# Mutating a minibinder against a Hymenobacter thioredoxin domain

The target is a thioredoxin domain-containing protein from Hymenobacter, and the sequence used may be just one domain of it. The site spans helices, neighboring strands and the C-terminal tail.

Target sequence: MKIIDTNDEGLRTLIHDYPRVLAKFTSSNCPICELLAPPFERFALDTTYQTTAFLRLDASENPVARKMMDTKVAPFFVSYCRGQLVECDTLRTEEEVLQMLRQLQGCTDTAAVPV

Starting binder, 94 residues: MSEEERDRIIEERYREIAKKDPELGEEFEKSIKKTLAESELEFHEYQVFLYGAAKRFIELLLENGKISEEEAKLYFKYIFAYANIRIKRHLESQ

Predicted starting complex, target first:
């Protein structure tokens, strides 16, 4: 699936349009964002992840995305399953992105607990 | 099990964890209040802020020797589930 460049408003909609969503928040002057761009595109086109929408937002143009990063630096990744947050963090390597994708593939509800 | 009974169990488990380090528990509570004071956010946006705060809470409990690495994954789930209850109540009160 082609990467979707979007914004704060689009993110709010798109997390409900697909079974799974992986969003990458970028910034200007971000060497790690550039390093991870090719593997992010490669994962988006991999049929293993064909039900996952891959989104890209520029945090410098998107105030809500910037707030969601809080004190963390780009690239900041956020994963959603059926519109619910699975996990989020700044990631620095292709392997870290792959691990987040594997967790998302299981569609784990991080709020689910034994009761 | 009703949603109310589930929430009550989660709150009980959360209180047990937070008591392990009351200063850190109070700092997490401050993080919740600060986050929920932000206006015009959606549930999943509040979740992102509190996910980070919950991770920090667990990391500090580990560093202070209050929990083990084996406990950390499960206790994070209770802390984050508690945060989700707080977001839900906040949004219902709007």
């Amino acid at each position: 699936m082609k990467i979707i460049d979007t914004n704060d408003e689009g993110l709010r909609t798109l997390i409900h349009d697909y079974p799974r969503v992986l969003a990458k928040f970028t910034s200007s002057n971000c060497p790690i964002c550039e390093l991870l761009a090719p593997p992010f595109e490669r994962f988006a086109l991999d049929t293993t992840y064909q039900t996952t929408a891959f989104l890209r937002l520029d945090a410098s143009e998107n105030p809500v995305a910037r707030k969601m990063m809080d004190t963390k630096v780009a690239p900041f990744f956020v994963s959603y399953c059926r519109g619910q947050l699975v996990e989020c963090d700044t990631l620095r390597t292709e392997e870290e992105v792959l691990q987040m994708l594997r967790q998302l593939q299981g569609c784990t509800d991080t709020a689910a607990v034994p009761v | 099990m009703s949603e109310e009974e589930r929430d009550r169990i989660i709150e009980e488990r959360y209180r047990e964890i937070a008591k392990k380090d009351p200063e850190l528990g109070e700092e997490f509570e401050k993080s919740i209040k600060k986050t929920l004071a932000e206006s015009e956010l959606e549930f999943h946006e509040y979740q992102v802020f509190l996910y980070g705060a919950a991770k920090r809470f667990i990391e500090l409990l580990l560093e202070n020797g209050k929990i083990s690495e084996e406990e950390a994954k499960l206790y994070f789930k209770y802390i984050f589930a508690y945060a989700n209850i707080r977001i839900k109540r906040h949004l219902e009160s709007q």

Binder helix 3 lies across a hydrophobic patch that includes target M68, F76 and L85, bordered by the charged R12, K67 and D89. Helices 1 and 4 hold the target's tail, A111 to V115.

All structures and changes in binding described here come from calculation, with no measurement to confirm them. Each mutant is compared with the parent, the best design so far. Residues belong to the binder unless labelled as the target's.

## E38D + K77L

Predicted affinity is about the same. The shorter D38 keeps the loop's salt bridge to target K67, and L77 only grazes the tail, as the lysine does. The starting design remains the parent.

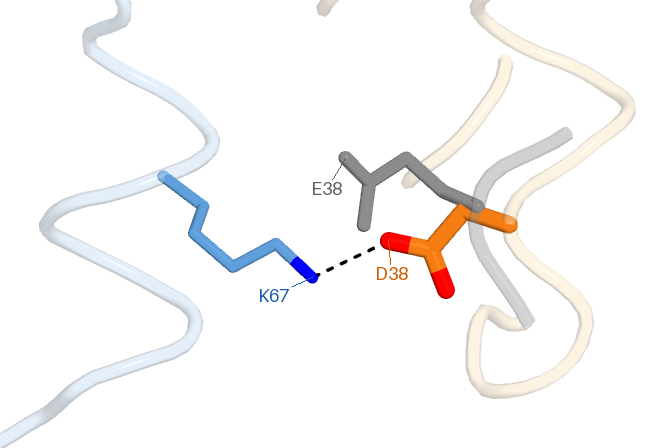
E38D beside target K67, with the old side chain in gray, the new one in orange and target residues in blue. In every panel, a dashed line is a polar contact in that particular model; the description keeps to bonds found in a majority of the models.

## E40T + F80L

The calculation has no real preference, so the parent stays. Loop residue 40 hydrogen-bonds to target R12 through its backbone, which threonine can do equally well. In helix 4, L80 gives up only a faint contact with target L85 and T110.

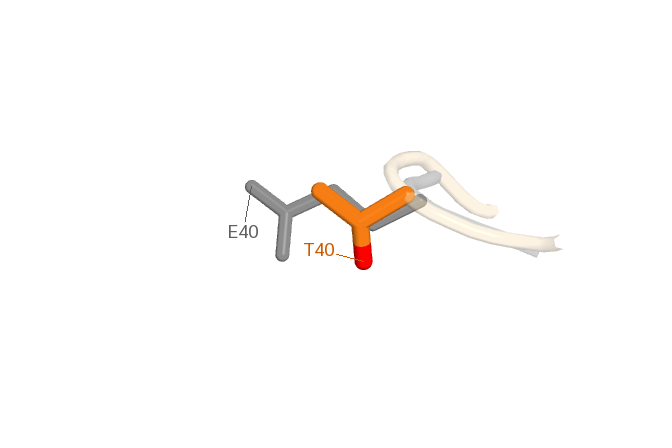
E40T, with no target residue near enough to be drawn.

## F43M + E45A

The modelled interface holds level, and neither mutation is kept. In helix 3, A45 loses the salt bridge to target R12 and the contact with V64, touching target M68 instead. E42 picks up a bridge to that arginine, which may compensate. M43 loses only a glancing contact with target Q84.

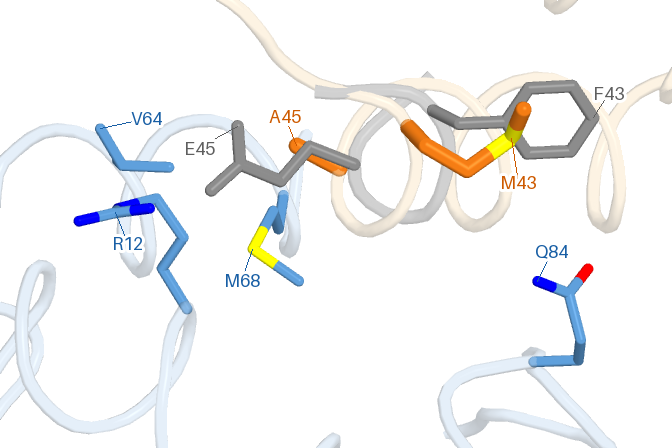
E45A and F43M with target R12, V64, M68 and Q84.

## L74Y + K77G + A81G + N84L

This mutant is predicted to bind more weakly and is dropped. All four mutations sit in helix 4, along the tail. Y74 makes less contact with target P114 than leucine does, G81 loses target V113, and L84 loses a faint touch on target A111. Two glycines may also destabilize the helix, though no single cause is isolated.

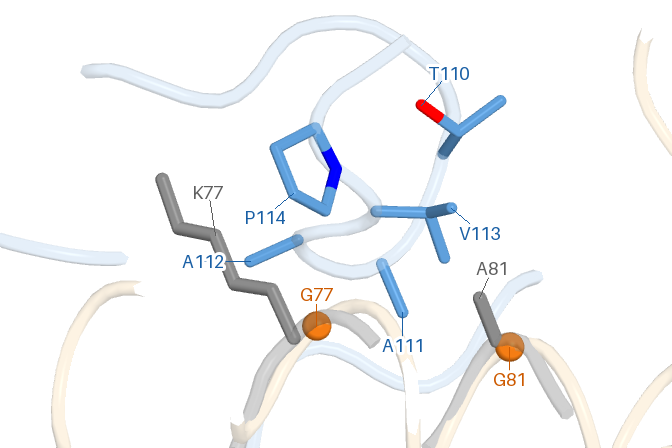
K77G and A81G along target T110 to P114.

## E38R + Y51Q

Predicted affinity decreases, so the parent stands. R38 puts a positive charge near target K67, and the salt bridge disappears. Q51 hydrogen-bonds to the backbone of target V86 and C88 but retains only target L85 from the tyrosine's packing along that strand. K55 also switches from target D89 to E87. Either mutation could be responsible.

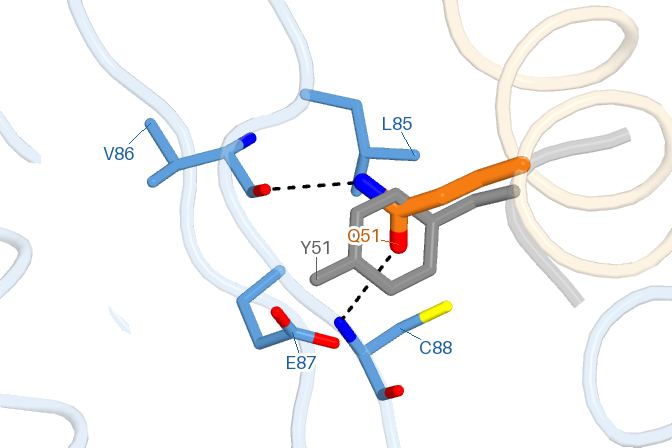
Y51Q against target L85, V86, E87 and C88.

## H44S + F80L

The modelled interface improves, and this mutant becomes the parent. H44 in helix 3 rests against target R12, I15 and Y80, whereas serine only skims the area. L80 has no lasting contact. F80L was neutral alongside E40T, which points tentatively to S44. A smaller residue may let the helix settle differently, since E45 now reaches target M68, but V48 loses target F76 and the contacts don't clearly explain the gain.

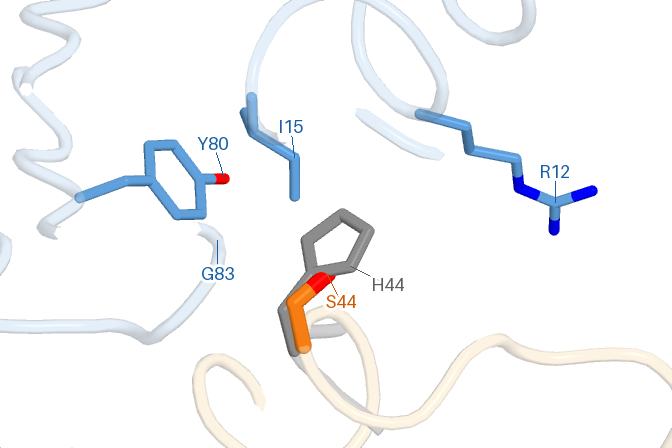
H44S near target R12, I15, Y80 and G83.

## E45A + V48A

The calculation strongly disfavors this pair, and it is discarded. A45 again loses target R12 and V64, while A48 no longer reaches target L85. E45A was tolerated earlier, with E42 stepping in just as it does here, so suspicion falls on removing hydrophobic bulk at 48. The parent differs, though, and the two truncations may compound each other.

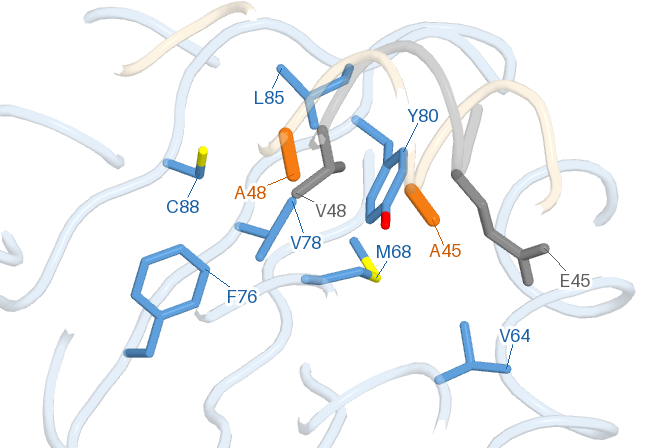
V48A and E45A with target V64, M68, F76, V78, Y80, L85 and C88.

## F49L + A81W

Predicted binding hardly moves, and the parent is retained. In helix 3, L49 keeps target M68 and trades K67 for D70, while V48 gains target F76 and C88. W81 extends from target V113 to P114, but helix 1 loses its hold on target V115. Gains and losses may cancel.

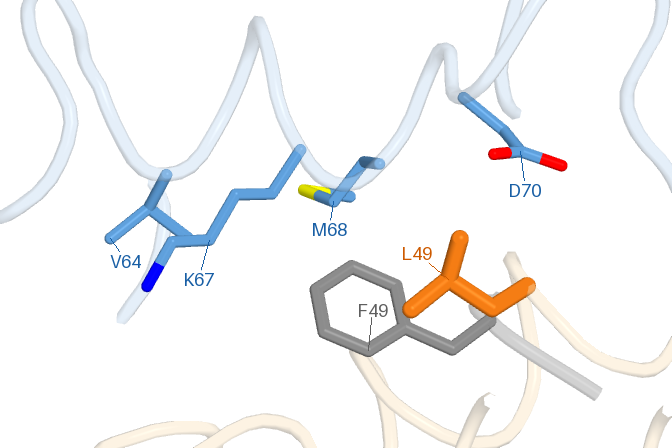
F49L among target V64, K67, M68 and D70.

## E38W + F43M

These mutations are expected to hurt and are left behind. Tryptophan lies against target K67 but cannot form a salt bridge with it. M43 brushes target Q84 much as phenylalanine does and appeared in a neutral mutant earlier, making the lost charge pair the likelier cause.

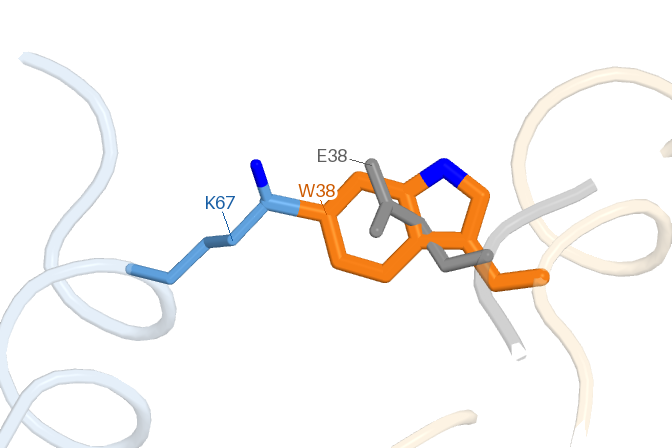
E38W next to target K67.

## I9E + E38Q + E40M + E45N

The modelled interface deteriorates sharply, and the mutant is rejected. No reliable bound arrangement emerges, so new contacts can't be read. The mutations remove the acids facing target K67 and R12 and put a charge where I9 meets the hydrophobic target V115, any of which could contribute.

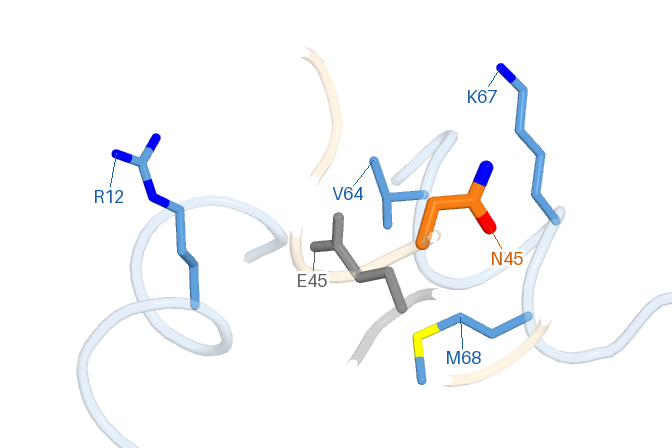
E45N with target R12, V64, K67 and M68.

## I9V + I10L + E45R + K77L

Predicted affinity falls steeply, leaving the parent in place. R45 hydrogen-bonds to the backbone of target D8, but replaces a salt bridge to target R12 with a like charge nearby, a plausible penalty. At the tail, V9 keeps target V115, while L10 loosens on target V113 and L77 moves onto it. Those changes may share the blame.

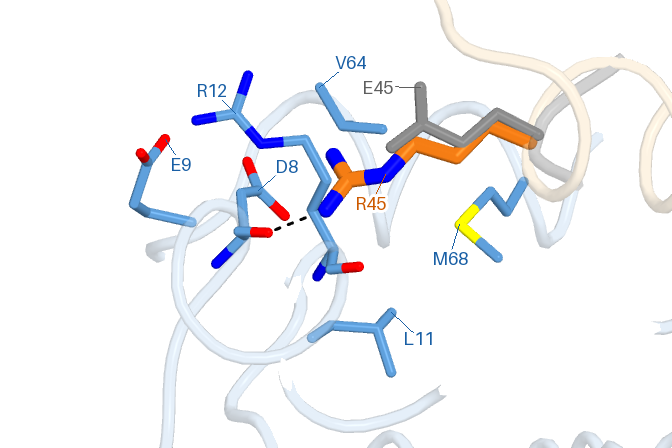
E45R with target D8, E9, L11, R12, V64 and M68.

## I9M + S44W

This mutant is predicted to bind far more weakly and is not kept. M9 still touches target V115, although A81 loses target V113. W44 spreads across target L11, R12, I15, M68 and Y80, which looks attractive. One reading is that the indole is too large for helix 3 to seat well: more contact need not mean a better fit.

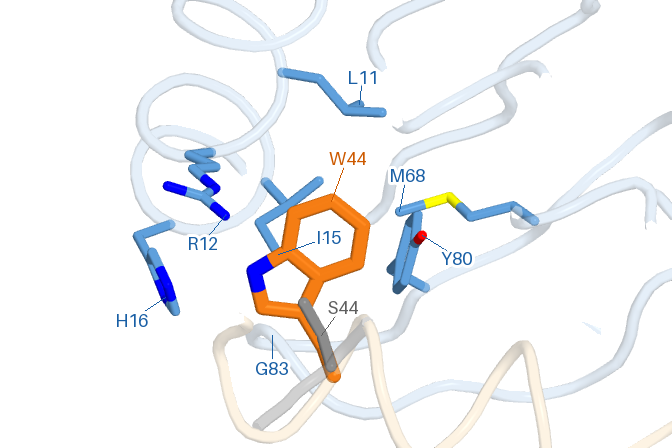
S44W amid target L11, R12, I15, H16, M68, Y80 and G83.

## F43K + L74V

The calculation disfavors the pair, so the parent continues. K43 stays at the fringe near target Q84, while the shorter V74 loses target P114. K55 also ends up close to target K72, a like charge. Lost tail packing and repulsion are both possible explanations.

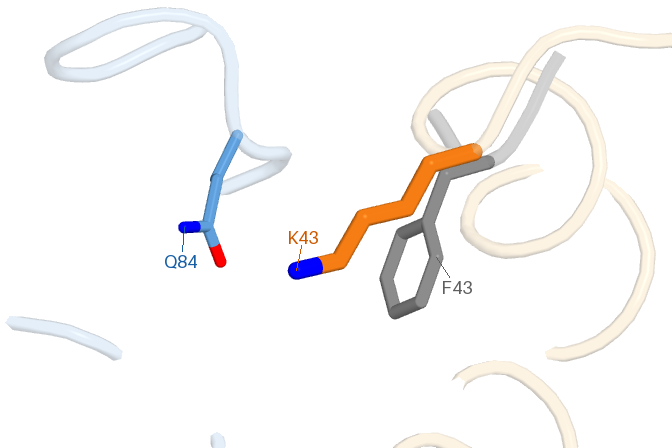
F43K near target Q84.

## K20I + E38D + F49H + E69K

No clear change in affinity is predicted, and nothing carries forward. Positions 20 and 69 lie away from the target, and D38 preserves the bridge to target K67. H49 leaves target K67 and M68 for D70. V48 gains target F76, perhaps offsetting the loss of Q47's hydrogen bonds to target Q84 and L85.

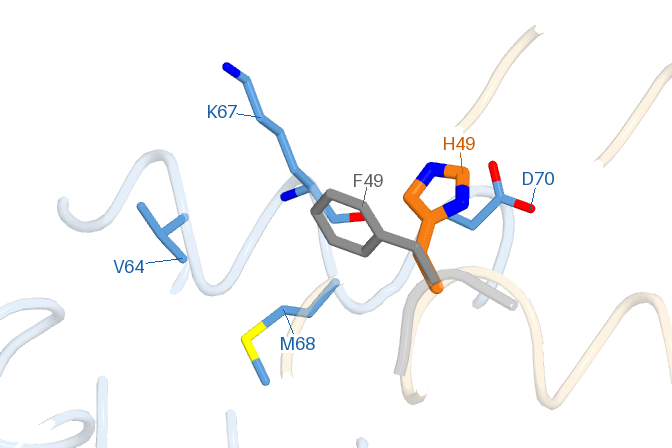
F49H with target V64, K67, M68 and D70.

## L24A + F43Y + S44H + Y46R

The result is a computed tie, which keeps the parent. A24, Y43 and R46 make no persistent target contact. H44 rests on target I15 and hydrogen-bonds to target Y80, and K34 gains a bridge to target D70, while Q47 loses its hydrogen bonds. Histidine at 44 is thus tolerated in this company.

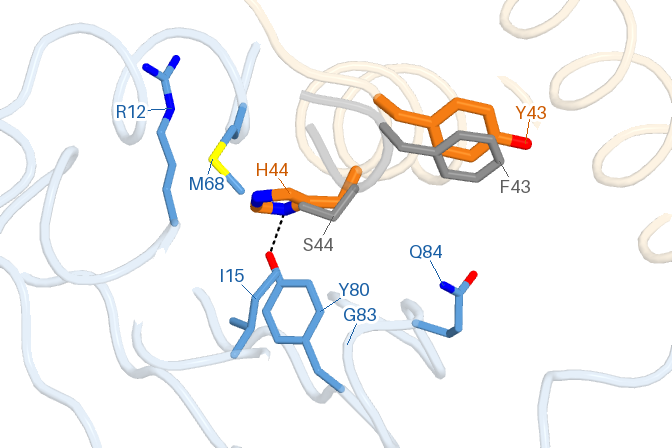
S44H and F43Y with target R12, I15, M68, Y80, G83 and Q84.

## E40Y + S44H + F49L + L74K

Again the modelled interface is essentially unchanged, and the parent stays. Y40 keeps the backbone bond to target R12, H44 bonds to target Y80, and L49 meets target M68 and D70 as V48 regains target F76. K74 loses target P114 without a net penalty, so that contact seems dispensable when others are gained.

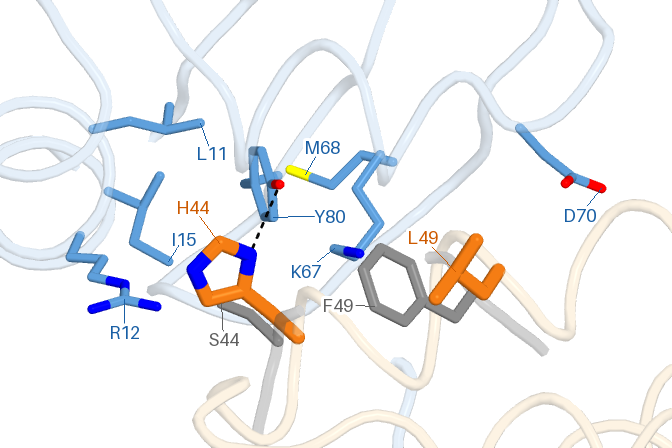
S44H and F49L with target L11, R12, I15, K67, M68, D70 and Y80.

## E38D + F43K + F49L + L80F

Predicted affinity increases, making this the new parent. D38 holds target K67, K43 is clear of the target, and the restored F80 lightly touches target L85. L49 contacts target M68 and D70, V48 recovers target F76, and E42 bridges to target R12, although Q47's hydrogen bonds go. E38D, F43K and F49L each appeared earlier in mutants with no gain, so the credit belongs to the combination.

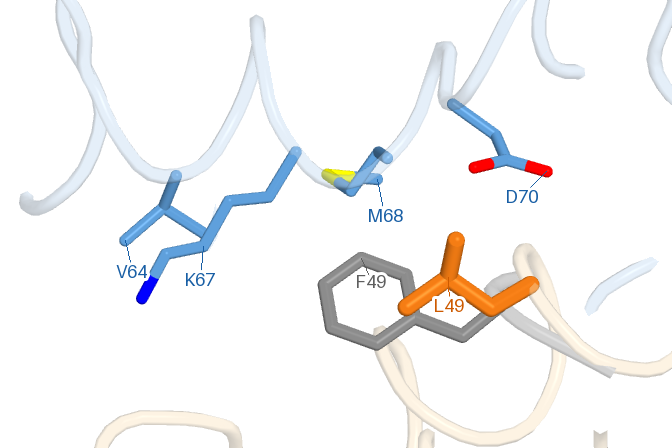
F49L beside target V64, K67, M68 and D70.

## What this target wants from a binder

The best design overall is that last mutant, predicted to bind far more tightly than the start, with a confidently modelled interface. Its net mutations are E38D + F43K + H44S + F49L.

Final sequence: MSEEERDRIIEERYREIAKKDPELGEEFEKSIKKTLADSELEKSEYQVLLYGAAKRFIELLLENGKISEEEAKLYFKYIFAYANIRIKRHLESQ

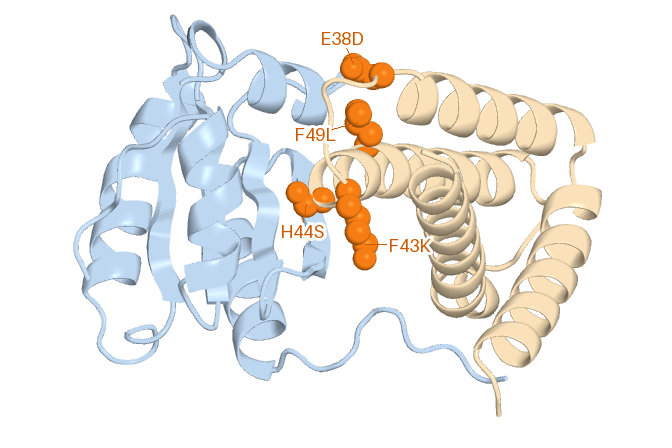
The final complex, with the target in pale blue, the binder in pale orange and side chains that differ from the start as orange spheres.

The predictions favor a hydrophobic center on helix 3: V48 against target M68, F76 and L85, with Y51 along the target strand. Position 49 accepts phenylalanine, leucine or histidine. Position 44 does well with serine and tolerates histidine.

At the rim, they favor complementary charges: aspartate or glutamate at 38 for target K67, E42 and E45 for target R12, and K55 and R56 for target D89 and D70. For the tail, they favor keeping the nonpolar I9, I10, L74 and Y78 against target V113 to V115. Positions 40 and 43 are permissive.

The calculations argue against losing the acid at 38, arginine at 45, tryptophan at 44, shrinking 45 and 48 together, and glycines in helix 4. Every mutant carries several mutations, so these single-position lessons remain inferences.